Student: The target is bacterial small ribosomal subunit protein bS20: MPNIKSAIKRVQITRKRTLRNASLKSMLRTSIKKFHVTLQSGNLEAAERQLREAIRRIDKSVTKGILHRNAAARKKSRLTRKFQAAVKEQQTQQTA
The starting minibinder is: NHNQERLERLREELREDRRDLRRARRRKRRLQRQLRFYQRALRAAGGGDARLQRIIRNLELMIRNTSLDIEDTEEYIQEDENEIRALQ

Tutor: All the structures and binding effects here are computed predictions, with none measured in a laboratory.

Student: Binder Arg6, in the first helix, has no steady target contact. Does Arg6→His raise affinity, lower it or do neither?

Tutor: Neither, by prediction. His6 makes no lasting contact either, so the starting design remains the current lead.

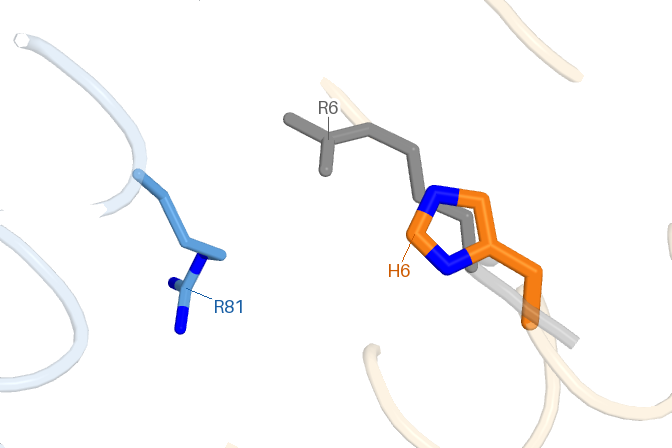
Arg6→His near target Arg81, with the old side chain gray, the new one orange and the target blue. Here and below, any dashes link polar atoms that lie close in one sampled model; a bond that most other predictions lack is treated as absent in the text.

Student: Binder Arg9 sits near target Arg81, a like charge, while second-helix Asp69 forms a salt bridge with target Lys25. Is Arg9→Tyr/Asp69→Trp a worse binder?

Tutor: Yes, it is predicted to be far worse, with no reliable placement on the target. Trading an acid for a bulky ring beside lysine may be costly, but the swaps aren't separated.

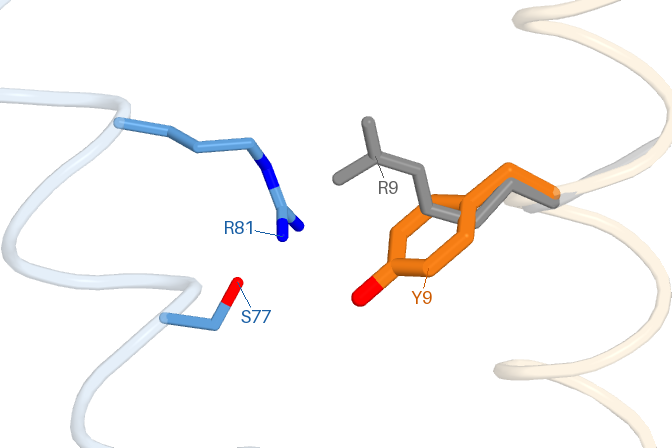
Arg9→Tyr overlaid on the earlier pose, with target Ser77 and Arg81.

Student: Binder Phe37 rests against target Pro2. Would I regret ordering Phe37→Met?

Tutor: Not really; predicted binding is about unchanged. Met37 leans on target Met1 instead, apparently exchanging one nonpolar contact for another. The current lead stays.

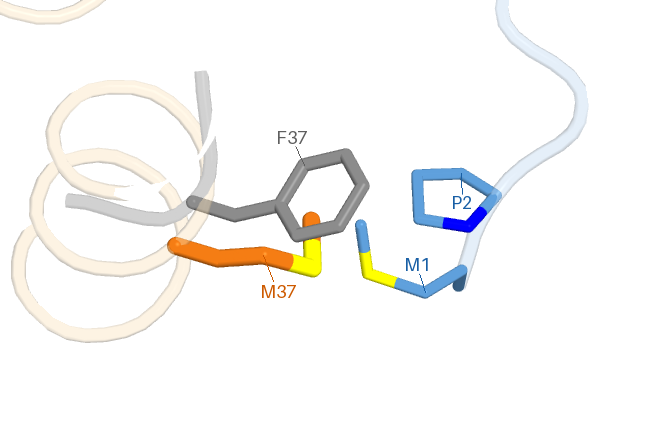
Phe37→Met with target Met1 and Pro2.

Student: Binder Arg57 has no steady partner, Met62 touches target Thr18, and Asp72 pairs with target Arg29. Does Arg57→Ser/Met62→Ile/Asp72→Tyr reduce affinity?

Tutor: Yes, modelled affinity falls, and the pose is uncertain. Losing the acid at 72 is one plausible cause.

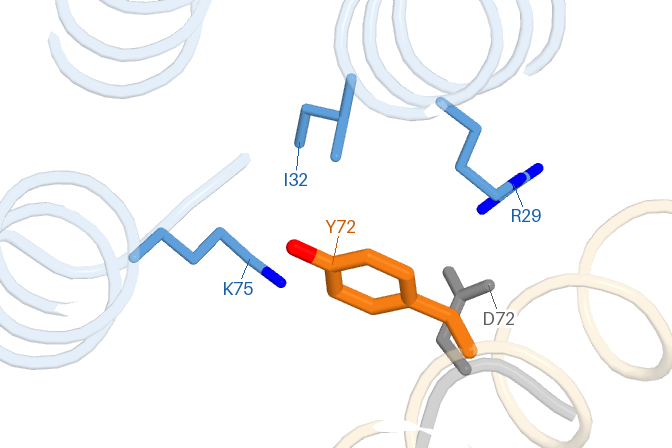
Asp72→Tyr with target Arg29, Ile32 and Lys75.

Student: Can I order Asp72→Glu, at that same partner of target Arg29, without worrying about losing binding?

Tutor: Yes, binding is predicted to improve, and this becomes the current lead. Glu72 bridges to target Lys75, while binder Asp69 picks up Arg29 and binder Glu71 loses it. The extra methylene probably lets the acids spread more favorably across these positive charges.

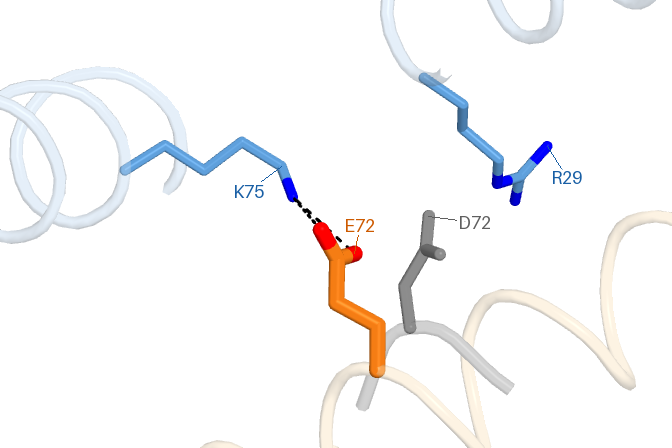
Asp72→Glu with target Arg29 and Lys75.

Student: Binder Asn65 now touches target Ala22 and hydrogen-bonds to target Arg29, which binder Leu68 also lies against. How would you classify Asn65→Arg/Leu68→Ile?

Tutor: As strongly affinity-reducing in the prediction, with no dependable pose. Arg65 would bring positive charge toward target Lys25 and Arg29, a likely repulsion, though Ile68 may contribute.

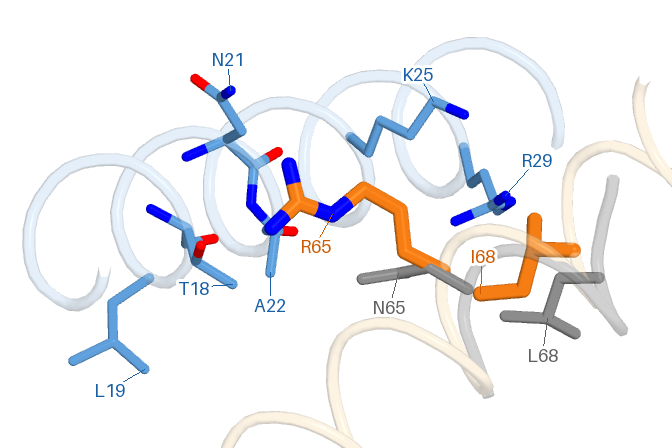
Asn65→Arg/Leu68→Ile overlaid on the earlier pose, with target Thr18, Leu19, Asn21, Ala22, Lys25 and Arg29.

Student: Binder Asn58 grazes target Val11, Arg15 and Thr18, and Leu68 rests on target Arg29. Does Asn58→Ile/Leu68→Val bind worse than the current lead?

Tutor: Yes, it is expected to. Ile58 settles against Val11 and Arg15, and Val68 still meets Arg29, but binder Asp69 loses its bridge to Arg29. That loss, or valine's poorer fit in helices, might outweigh the added packing.

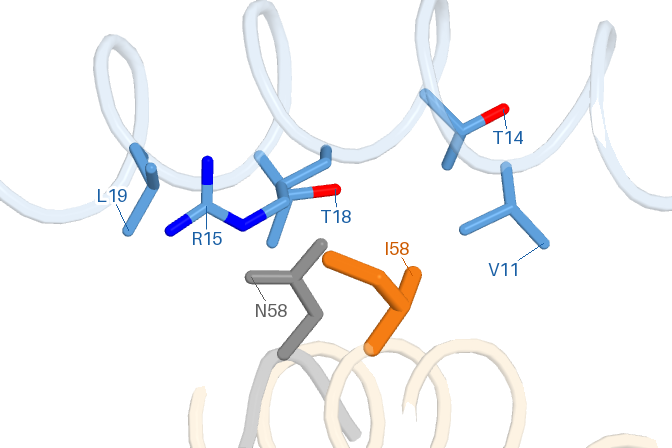
Asn58→Ile with target Val11, Thr14, Arg15, Thr18 and Leu19.

Student: Would I regret Leu68→Phe alone, at that contact with target Arg29?

Tutor: Probably; predicted binding gets worse. Phe68 still lies against Arg29, so the contacts don't explain the drop.

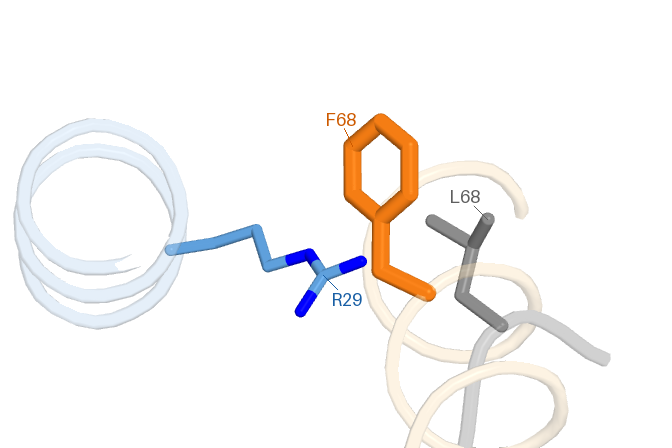
Leu68→Phe with target Arg29.

Student: Binder Phe37 now lacks a steady contact, Asn58 only brushes the target, and Glu79 pairs with target Arg78 and Lys82. Does Phe37→Arg/Asn58→Gln/Glu79→Gln lower affinity?

Tutor: Yes, computed affinity decreases. Arg37 finds no partner, and Gln58 meets target Thr14 and Thr18 while binder Ile55 loses target Val11. Neutral Gln79 only skims Arg78, and its missing salt bridges may account for part of the decline.

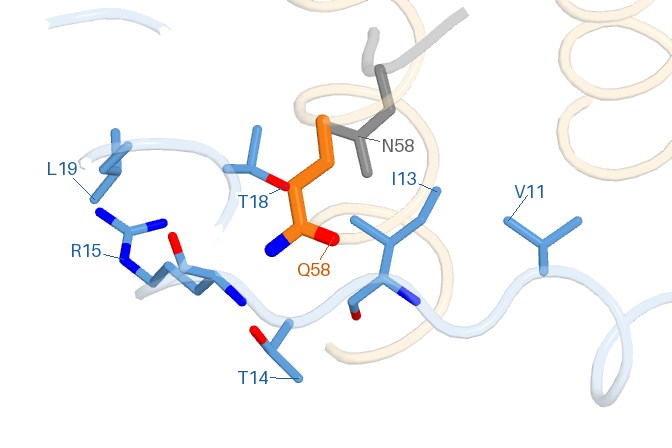
Asn58→Gln with target Val11, Ile13, Thr14, Arg15, Thr18 and Leu19.

Student: Binder Arg54 lies close to target Arg15, another positive charge. Is Arg54→Met safe to order?

Tutor: Yes, predicted binding holds about steady. Met54 removes the like-charge pairing and touches target Val11 and Gln12, but neither seems to matter much. The current lead stays.

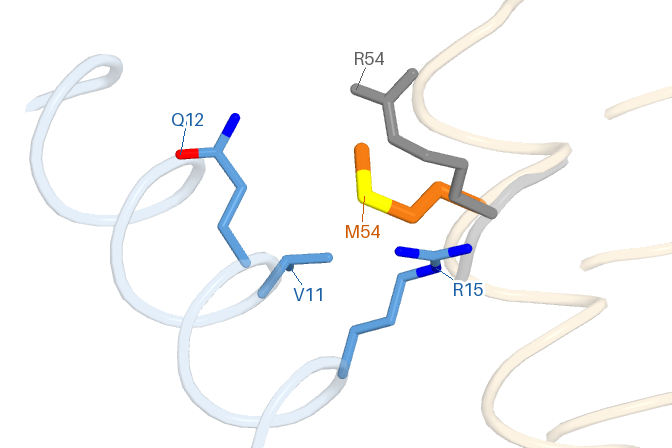
Arg54→Met with target Val11, Gln12 and Arg15.

Student: Binder Glu13 bridges to target Arg78 and Arg81, Asp20 to target Arg74, and Asp80 to Arg78. Is Glu13→Lys/Asp20→Ala/Asp80→Gln enhancing, reducing or neutral?

Tutor: Sharply affinity-reducing, by prediction, and no convincing pose emerges. The swaps strip acids from an arginine cluster and add a positive charge, probably turning attraction toward repulsion.

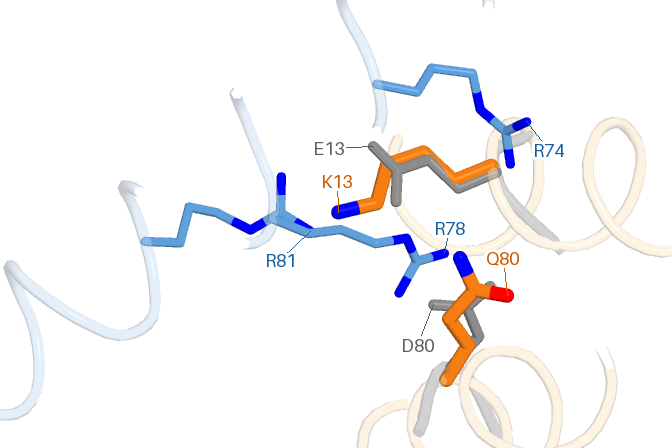
Glu13→Lys/Asp80→Gln overlaid on the earlier pose, with target Arg74, Arg78 and Arg81.

Student: Binder Asp17 pairs with target Arg74 and Arg78. Is the Asp17→Tyr mutant a weaker binder?

Tutor: No, it is modelled to bind about the same, and the current lead stays. Tyr17 lies against Arg74 and hydrogen-bonds to Arg78, which may compensate for the lost charge.

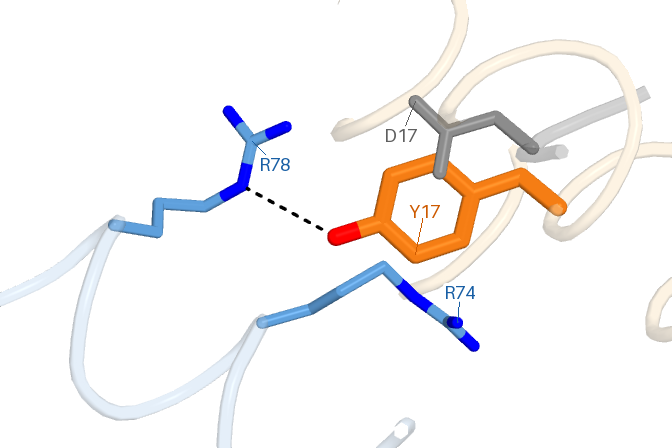
Asp17→Tyr with target Arg74 and Arg78.

Student: Binder Asn1 and Ala50 have no steady contacts, and Glu72 pairs with target Lys75. Would I regret Asn1→His/Ala50→Pro/Glu72→Asp?

Tutor: Probably; expected binding is worse. His1 and Pro50 stay off the target. Asp72 bridges to both Arg29 and Lys75 on the target, and binder Glu71 regains Arg29 as Asp69 loses it. This undoes the earlier helpful swap, and proline may also strain the second helix.

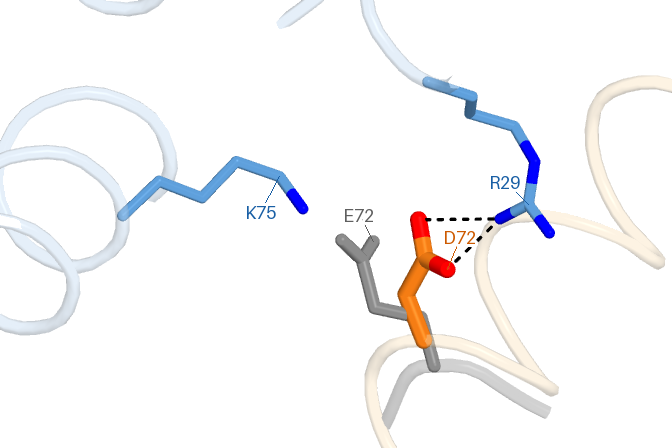
Glu72→Asp with target Arg29 and Lys75.

Student: Binder Arg54 is near target Arg15, and Asn65 contacts target Ala22 and Arg29. Does Arg54→Asn/Asn65→Asp reduce affinity?

Tutor: No, predicted affinity increases, making this the current lead. Asn54 just grazes Arg15, while Asp65 forms salt bridges with target Lys25 and Arg29, though binder Glu13 loses target Arg81. The new acid plausibly suits that basic patch, but neither swap appears alone.

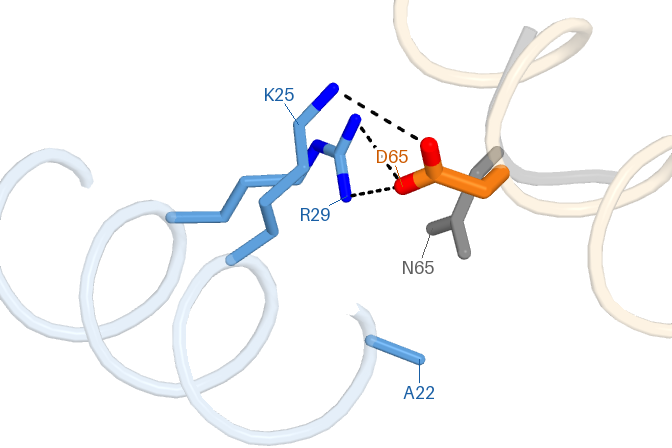
Asn65→Asp with target Ala22, Lys25 and Arg29.

Student: Binder Asp17 pairs with target Arg74 and Arg78, and Asp69 with target Lys25 and Arg29. Can I order Asp17→Ala/Asp69→Tyr without losing binding?

Tutor: No, predicted binding drops steeply, and the placement is unreliable. Both basic patches lose an acid, and alanine presumably can't compensate at 17 as tyrosine may have.

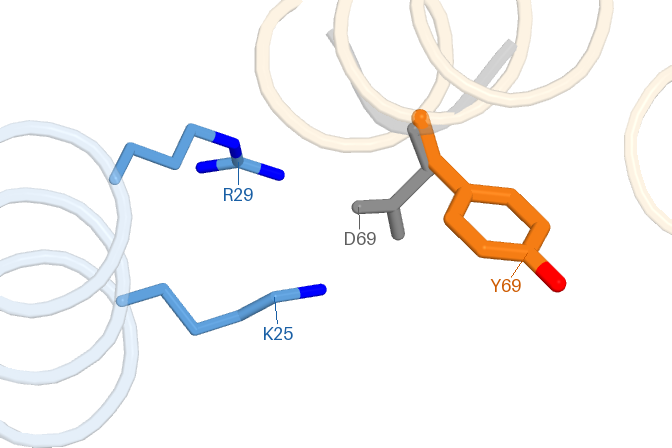
Asp69→Tyr overlaid on the earlier pose, with target Lys25 and Arg29.

Student: Binder Tyr38 has no steady contact, Arg51 touches target Ile8, and Asn58 now touches target Thr18. How would you classify Tyr38→Phe/Arg51→Thr/Asn58→Phe?

Tutor: As affinity-enhancing in the prediction, so it becomes the current lead. Phe38 nestles against target Ile4, Ala7, Ile8 and Val11, and Thr51 keeps Ile8. Phe58 spans target Val11, Arg15, Thr18 and Leu19. Covering this largely nonpolar helix face probably helps, though no single swap can take the credit.

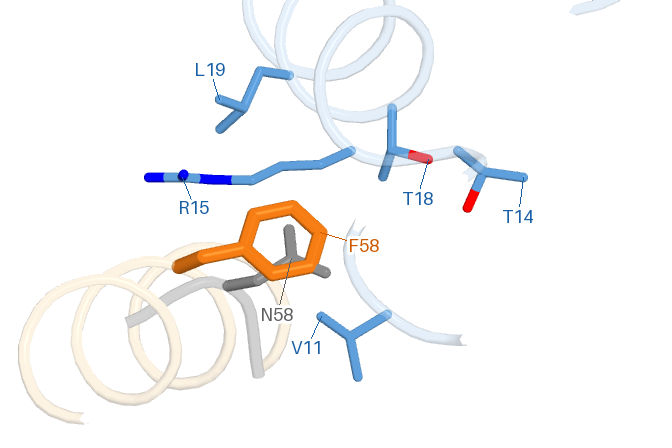
Asn58→Phe with target Val11, Thr14, Arg15, Thr18 and Leu19.

Student: Which design is best overall?

Tutor: That last mutant, which carries Tyr38→Phe/Arg51→Thr/Arg54→Asn/Asn58→Phe/Asn65→Asp/Asp72→Glu. It is predicted to bind far better than the start, with a confidently modelled interface.

Its sequence is: NHNQERLERLREELREDRRDLRRARRRKRRLQRQLRFFQRALRAAGGGDATLQNIIRFLELMIRDTSLDIEETEEYIQEDENEIRALQ

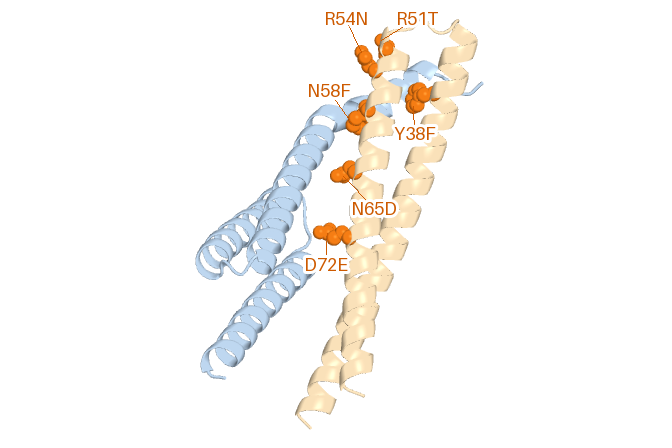
The final complex, with the target pale blue, the binder pale orange and the changed side chains as orange spheres.

Student: What does this target want from a binder?

Tutor: The predictions favor acids facing its basic patches. Binder Glu13, Glu16, Asp17, Asp20, Glu79 and Asp80 meet target Arg74, Arg78, Arg81 and Lys82, although tyrosine is tolerated at 17. Binder Asp65 and Asp69 meet target Lys25 and Arg29. At target Lys75, binder Tyr76 supplies a hydrogen bond, and glutamate is preferred to aspartate at 72.

They also favor nonpolar cover along the target's first helix, from Ile4 to Leu19, supplied by binder Phe37, Phe38, Leu52, Ile55, Phe58 and Met62.

They disfavor mutants that remove several acids, put positive charge at binder position 13 or 65, or place rings at 69 or 72, though all that evidence comes from combined swaps. Leu68 is best kept, since every mutant replacing it is predicted to bind worse.